Designing a minibinder against carbon monoxide dehydrogenase subunit G

A binder at this site had to cover greasy side chains while accommodating the positive charges beside them. The target was carbon monoxide dehydrogenase subunit G from a Gammaproteobacteria bacterium, and the binder was a helical protein of 69 residues. All structures and binding outcomes were computed predictions, not laboratory measurements.

Target sequence: MEQSGEYTVSASRERVWEALNDPEVLERCVEGCRSMTVTGEGEFEAVVAAKVGPVKATFTAAIELQDVVAPESYRLQVGVKGGAAGFAKGSAAVQLAECSRDETRLTYHIEGSIGGKLAQIGSRLVQAAARKMAASFFERFAVDIGRSQGV

Starting binder: SLSPEEREELRRDAVFYYEAALRVYEQGEITEEQFERLRRRFEKAMGAGPEEFKRESEEFFSEVEDVIL

Predicted complex (target, then binder):
Amino acid sequence: MEQSGEYTVSASRERVWEALNDPEVLERCVEGCRSMTVTGEGEFEAVVAAKVGPVKATFTAAIELQDVVAPESYRLQVGVKGGAAGFAKGSAAVQLAECSRDETRLTYHIEGSIGGKLAQIGSRLVQAAARKMAASFFERFAVDIGRSQGV
Amino acid sequence: SLSPEEREELRRDAVFYYEAALRVYEQGEITEEQFERLRRRFEKAMGAGPEEFKRESEEFFSEVEDVIL
């Protein structure tokens, strides 16, 4: 399964980079996030209540940062467990490019695999849910970063 | 136009979407009216001619996503 996206954020690349690497910002921006905990250098654990069509569960995501080139790019290795609801694993590549002093283009590419009940609803629907989650995240992220700049 | 393989893939995805909508309905999370609308859209997509099949399938996918995701 693969997915890519692009977003423009009204902040400097340095500000976007700092926010993307702040667990408190991530916790606020991930829909359904119950906790975001640092578990080591470049390692995080997120607990997220999510609904993917008929599948509802609390998922635990283990996240490891790799290939970090600040403030430009990094990769994430992600393992997601939801017990009987299923599991997923994969990676994401994130890149930031300056459009202007106060505008940053963010691009990402996600690839991975799923199993359990999530696999039973089909890859297209799971990918649609992932796109919705990504859109929700960046919508919240844009608001969050704009609030910290404007007030 | 769609290849036979592409059409079969869309058809299979439509069946997955219909089954997901049915499960959500059985869980009581959407109304009978909402489910009946999705069922009619599924039937319309599955009965579409060669020129409309992709568009009708994609419209069905979008409608299911709006309702159950």
């Amino acid at each position: 399964m693969e997915q890519s996206g692009e977003y423009t954020v009204s902040a400097s690349r340095e500000r976007v980079w700092e926010a993307l690497n702040d667990p408190e910002v991530l916790e606020r921006c991930v829909e359904g996030c119950r906790s975001m905990t640092v578990t080591g250098e470049g390692e995080f654990e997120a607990v997220v209540a999510a609904k993917v069509g008929p599948v509802k569960a609390t998922f635990t995501a283990a996240i490891e940062l790799q290939d970090v080139v600040a403030p430009e790019s990094y990769r994430l290795q992600v393992g997601v467990k939801g017990g009987a609801a299923g599991f997923a694993k994969g990676s994401a590549a994130v890149q930031l490019a300056e459009c202007s002093r106060d505008e940053t283009r963010l691009t990402y590419h996600i690839e991975g695999s799923i199993g359990g009940k999530l696999a039973q609803i089909g890859s297209r629907l799971v990918q649609a849910a992932a796109r919705k989650m990504a859109a929700s995240f960046f919508e919240r992220f844009a608001v969050d970063i704009g609030r910290s700049q404007g007030v | 136009s769609l290849s036979p393989e592409e059409r079969e893939e869309l058809r299979r995805d439509a069946v997955f979407y219909y089954e997901a909508a049915l499960r959500v309905y059985e869980q009581g999370e959407i109304t009978e009216e909402q489910f009946e609308r999705l069922r009619r859209r599924f039937e319309k997509a599955m009965g579409a001619g060669p020129e409309e099949f992709k568009r009708e399938s994609e419209e069905f996918f979008s409608e299911v996503e709006d309702v159950i995701l």

The target offered a turn at Gly53 and Pro54, flanked by Lys51 and Lys56, and a helical stretch carrying Ile121, Arg124, Leu125, Ala128, Ala129 and Lys132. Each design was made from, and compared with, the best so far, called the incumbent. Edited residues always belong to the binder, and their contact partners to the target.

Design 1. Tyr17, which lay in the first helix against Arg124 and Leu125, was changed to Phe. The edit was flagged for a large predicted loss of affinity. The binder could no longer be placed reliably on the target. Only a hydroxyl had been removed, suggesting that a ring here needed its polar tip.

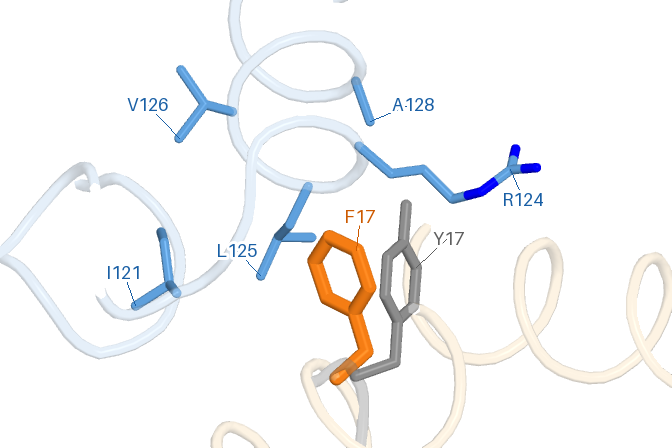
Tyr17 to Phe, overlaid on the earlier pose near Arg124 and Leu125, with the old side chain gray, the new one orange and target residues blue. Each close-up shows one of several predicted models, with close polar atoms joined by dashes; the description keeps to bonds found in a majority of the models.

Design 2. Two edits were made in the first helix: Phe16 to Leu and Ala20 to Ser. Phe16 had covered Gln120, Ile121 and Gly122, while Ala20 met Pro54. Together they improved predicted binding, and this design became the incumbent. Leu16 touched only Ile121, and Ser20 kept Pro54. A smaller residue at 16 may have seated the helix better, but neither edit was tested alone.

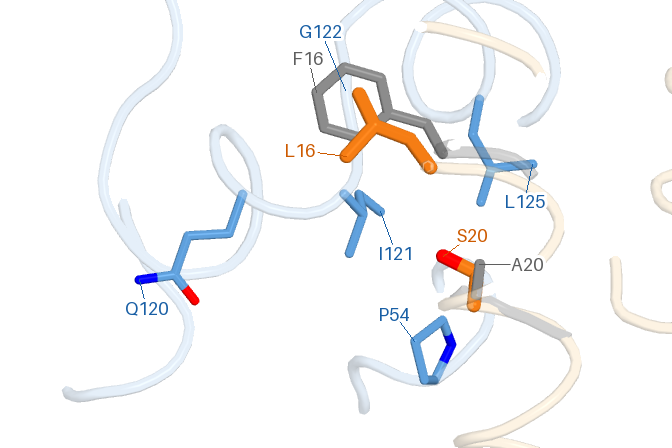
Phe16 to Leu and Ala20 to Ser, with Pro54, Gln120, Ile121 and Gly122.

Design 3. Leu16 to Ala was paired with Arg23 to Lys; the old residues rested on Ile121 and Pro54, respectively. Compared with the incumbent, the variant showed a large loss of predicted affinity. Lys23 still met Pro54, but Ala16 only grazed Ile121. Lost hydrophobic contact was a plausible cause, although the lysine could have contributed.

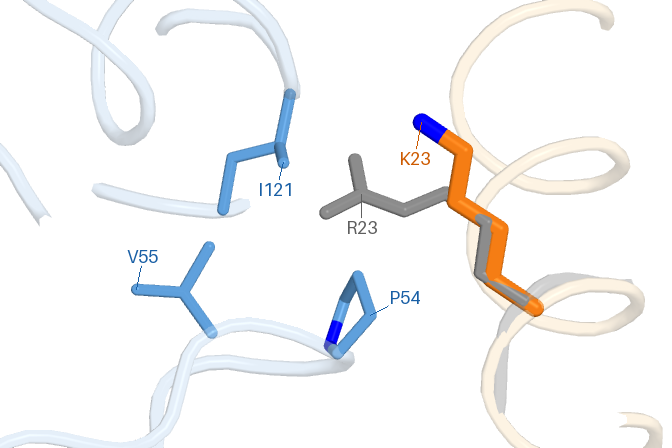
Arg23 to Lys, near Pro54 and Val55.

Design 4. Ser57, in the third helix and without lasting target contact, became Met. This left predicted binding about equal, and the incumbent stayed. Methionine also found no steady partner, so its added nonpolar surface presumably went unused.

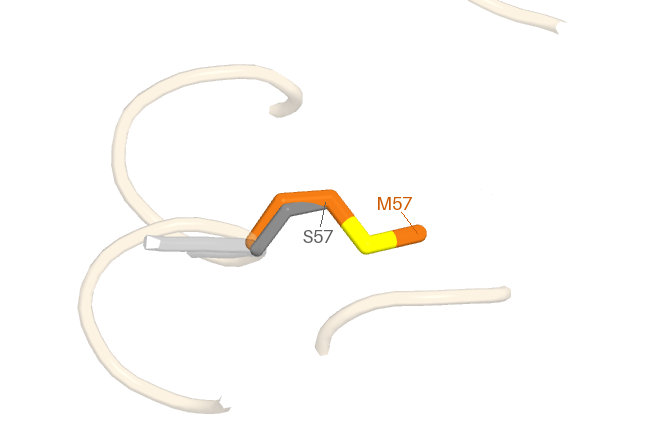
Ser57 to Met, with no target residue near enough to draw.

Design 5. Leu16 to Phe restored the ring beside Ile121, while Phe61 to Ile replaced a third-helix residue lying against Arg124. The pair was flagged for a large predicted affinity loss. No dependable binding arrangement emerged. Phe16 had supported an interface in the starting binder, which cast more suspicion on Ile61.

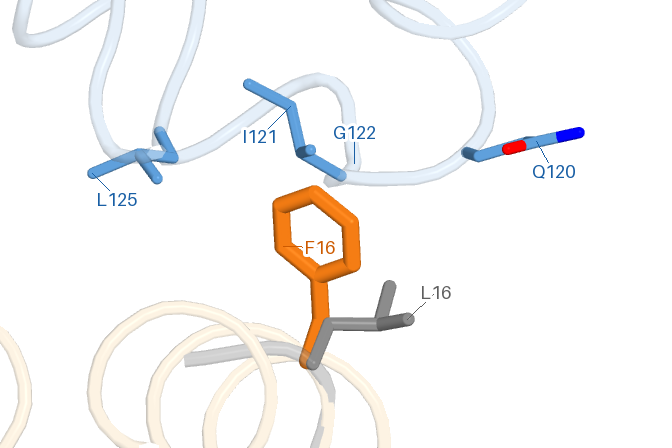
Leu16 to Phe, overlaid on the earlier pose near Gln120, Ile121 and Gly122.

Design 6. The terminal Leu69 was changed to Arg. It had nestled against Leu125, Ala128 and Ala129, with its backbone hydrogen-bonded to Lys132. The edit severely impaired predicted binding. Arg69 merely brushed Lys51 and Lys132. A positive charge probably suited neither the nonpolar patch nor the lysines bordering it.

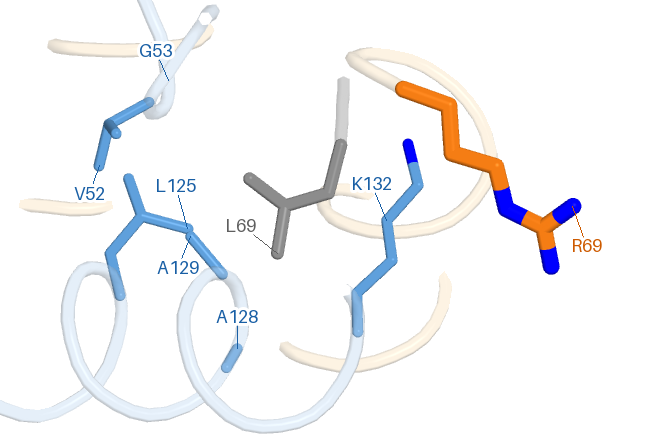
Leu69 to Arg, with Leu125, Ala128, Ala129 and Lys132.

Design 7. Phe61 to Trp enlarged the ring against Arg124. Ile68 to Glu replaced a third-helix residue that touched Gly53 and made a backbone hydrogen bond to Lys51. Relative to the incumbent, predicted affinity fell sharply. The binder's position became uncertain. Crowding at 61 or burial of charge at 68 could have been responsible.

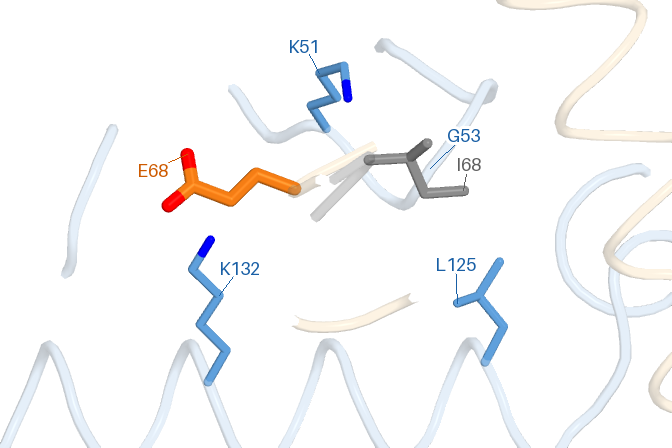
Ile68 to Glu, overlaid on the earlier pose near Lys51, Gly53 and Leu125.

Design 8. Ile68 to Val removed one carbon from the residue engaging Lys51 and Gly53. It left a weaker predicted binder. Val68 touched Gly53 and Leu125, and its backbone now bonded to that of Gly53 instead of to Lys51; Leu69 also reached Val52. The shorter side chain may have shifted the tail into a poorer fit, despite these new contacts.

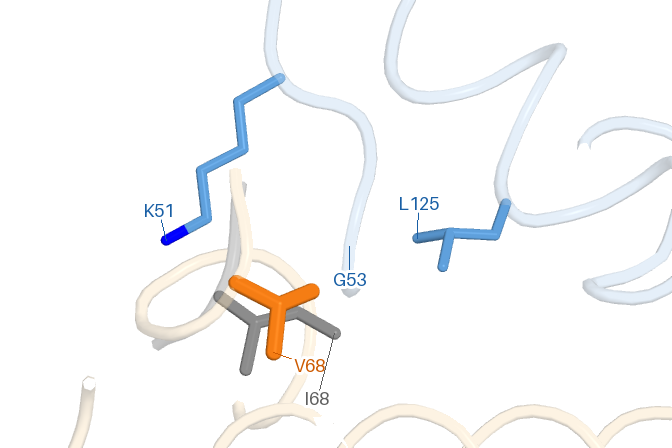
Ile68 to Val, with Lys51, Gly53 and Leu125.

Design 9. Glu65, which lay against Ala128 from the third helix, became Phe. The edit was flagged for a steep drop in predicted affinity. No well-defined complex resulted. A rigid ring may have fitted badly where a flexible acid could point toward water and the target's basic residues.

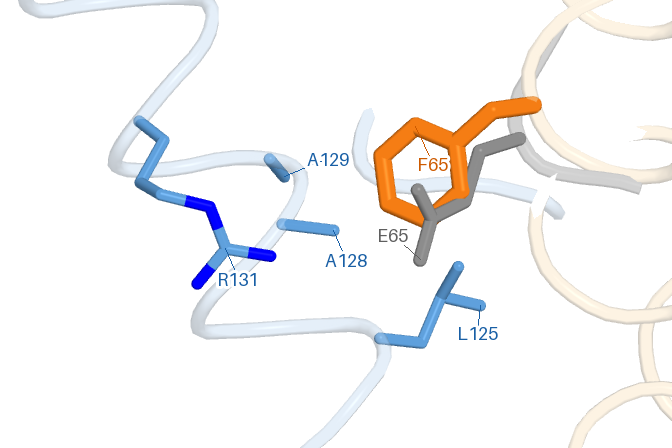
Glu65 to Phe, overlaid on the earlier pose near Ala128 and Arg131.

Design 10. Phe61 to Ile, at the contact with Arg124, was now made alone. It greatly impaired predicted binding, enough to account for the loss in design 5. Ile61 still touched Arg124, so mere contact was insufficient. A flat ring can lie along arginine and attract its charge, which a branched aliphatic group does poorly.

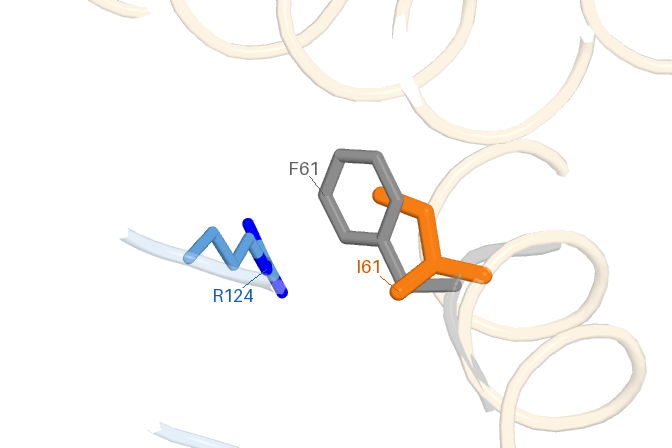
Phe61 to Ile, beside Arg124.

Design 11. Leu10 to His altered a first-helix residue that skimmed Arg124. Glu29 to Met replaced a loop residue then salt-bridged to Lys51 and Lys56. Against the incumbent, the variant showed a large predicted loss of affinity. His10 still skimmed Arg124, Met29 scarcely reached Lys51, and Leu16 lost Ile121, although Leu69 gained Val52. The missing salt bridges were the likeliest cause, but the edits were not separated.

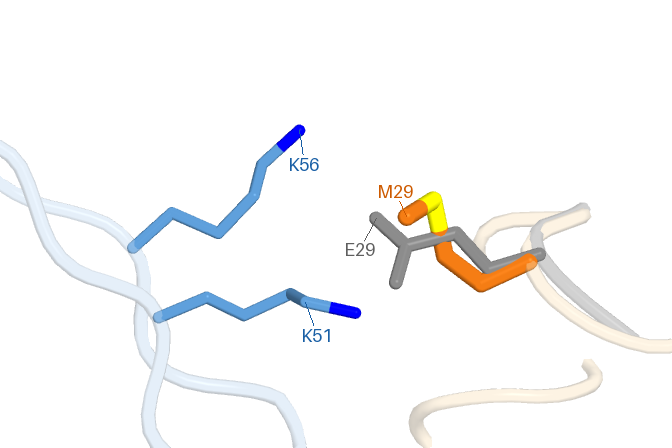
Glu29 to Met, with Lys51 and Lys56.

Design 12. Ile68, the partner of Lys51 and Gly53, was changed to Asp. This left a far weaker predicted binder. As with Glu68, the complex was unresolved. Despite the nearby lysine, the position seemed to need a nonpolar side chain of isoleucine's size.

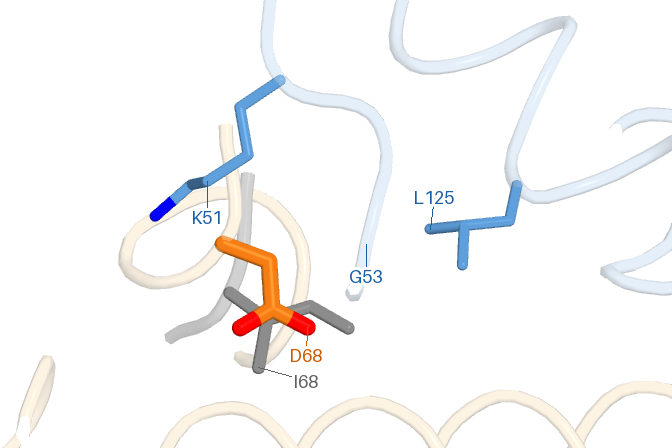
Ile68 to Asp, with Lys51, Gly53 and Leu125.

Design 13. Asp13 to Trp and Tyr17 to Glu were combined in the first helix. Asp13 had touched and salt-bridged Arg124, while Tyr17 met Arg124 and Leu125. The pair was flagged for a large predicted affinity loss. No trustworthy placement was found. Removing the salt bridge, adding bulk or putting charge beside Leu125 could each have mattered.

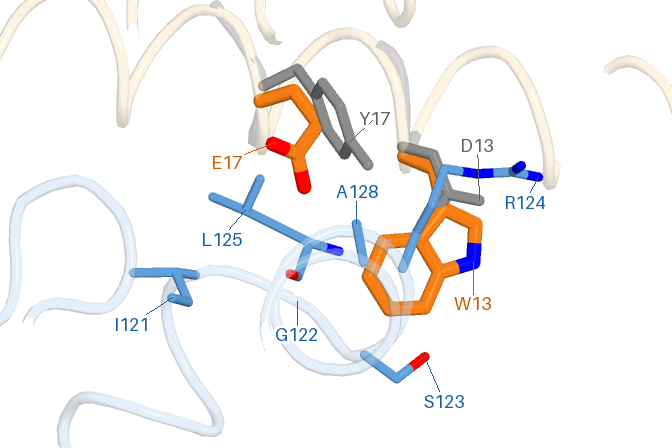
Asp13 to Trp and Tyr17 to Glu, overlaid on the earlier pose near Arg124 and Leu125.

Design 14. Leu16 to Ala, opposite Ile121, was joined by Val24 to Pro, opposite Gly53 and Pro54. Together they badly impaired predicted binding. The binder settled into no clear position. Proline lacks the backbone hydrogen donor a helix uses and may have distorted it, though Ala16 had also appeared in an earlier loss.

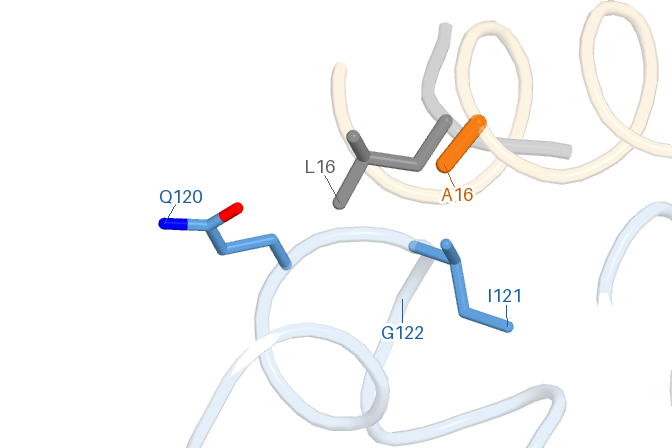
Leu16 to Ala, with Gln120, Ile121 and Gly122.

Design 15. Leu16 to Pro and Tyr17 to Ala replaced the neighbors covering Ile121, Arg124 and Leu125. Predicted affinity roughly matched that of the incumbent, which was retained. Pro16 met Ile121 and Gly122, while Ala17 and Val64 touched Leu125. Arg124 lost its salt bridge to Asp13 but formed new ones with Glu58 and Glu65. This rearrangement apparently compensated for the missing ring, so tyrosine was not indispensable.

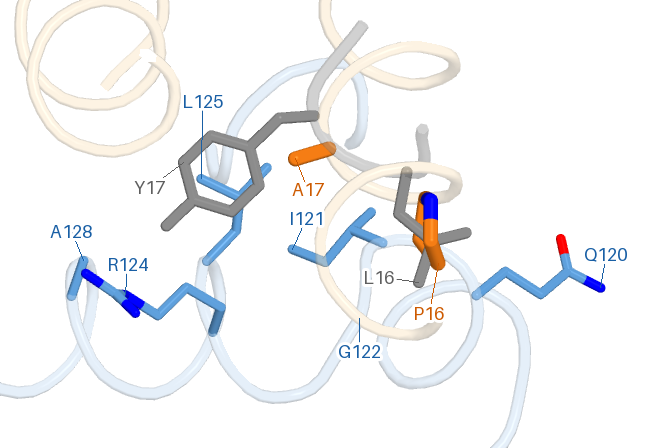
Leu16 to Pro and Tyr17 to Ala, with Ile121, Gly122, Arg124 and Leu125.

Design 16. Glu29 to Asp shortened the acid bridging Lys51 and Lys56, and Ser62 to Arg changed a third-helix position with no stable target contact. The edits left a stronger predicted binder, which became the incumbent. Asp29 paired only with Lys56, and Arg62 gained no steady partner. The contacts did not explain the gain, and neither edit could be credited alone.

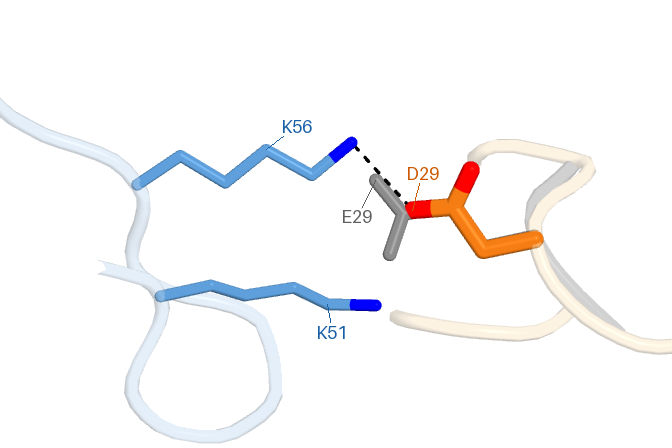
Glu29 to Asp, with Lys51 and Lys56.

Design 17. Glu32, in the second helix and without persistent target contact, became Arg. The edit was flagged for a predicted affinity gain and was kept. Arg32 likewise made no lasting contact, so any benefit was presumably indirect, perhaps through charge balance within the binder.

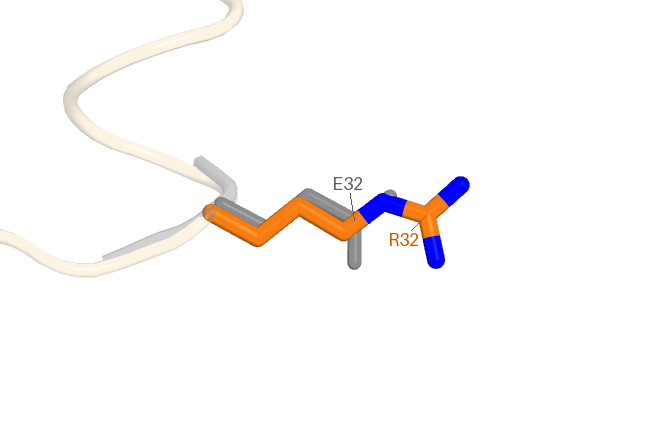
Glu32 to Arg, with no target residue within drawing range.

Design 17 was the best overall, with a confidently modelled interface and far better predicted binding than the start. It carried Phe16 to Leu, Ala20 to Ser, Glu29 to Asp, Glu32 to Arg and Ser62 to Arg.

Final binder: SLSPEEREELRRDAVLYYESALRVYEQGDITREQFERLRRRFEKAMGAGPEEFKRESEEFFREVEDVIL

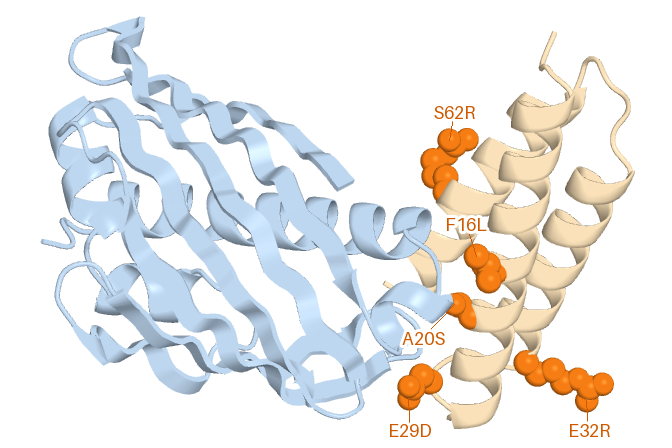
The final complex, with the target pale blue, the binder pale orange and side chains changed from the start as orange spheres.

Around the target's Arg124, the predictions favored an acid at binder position 13, Phe at 61 and Tyr at 17, which in the final model also hydrogen-bonded to the arginine's backbone. The target's turn at Gly53 and Pro54 was held by a small Ser20, Arg23, a nonpolar Val24 and a hydrogen-bonding Gln27, while an acid at 29 paired with Lys56. At the tail, the predictions favored Ile68 against Gly53, a flexible Glu65 beside Ala128, and Leu69 against Val52, Leu125, Ala128 and Ala129. Leu16 and Arg62 arrived in paired gains and Arg32 helped alone, yet none held a steady final contact.

The predictions disfavored charge at 68 or 69, a shorter side chain at 68, a ring at 65, Ile at 61 and Phe at 17. Removing the acid at 29 or placing proline at 24 was also suspect, though tested only alongside other edits.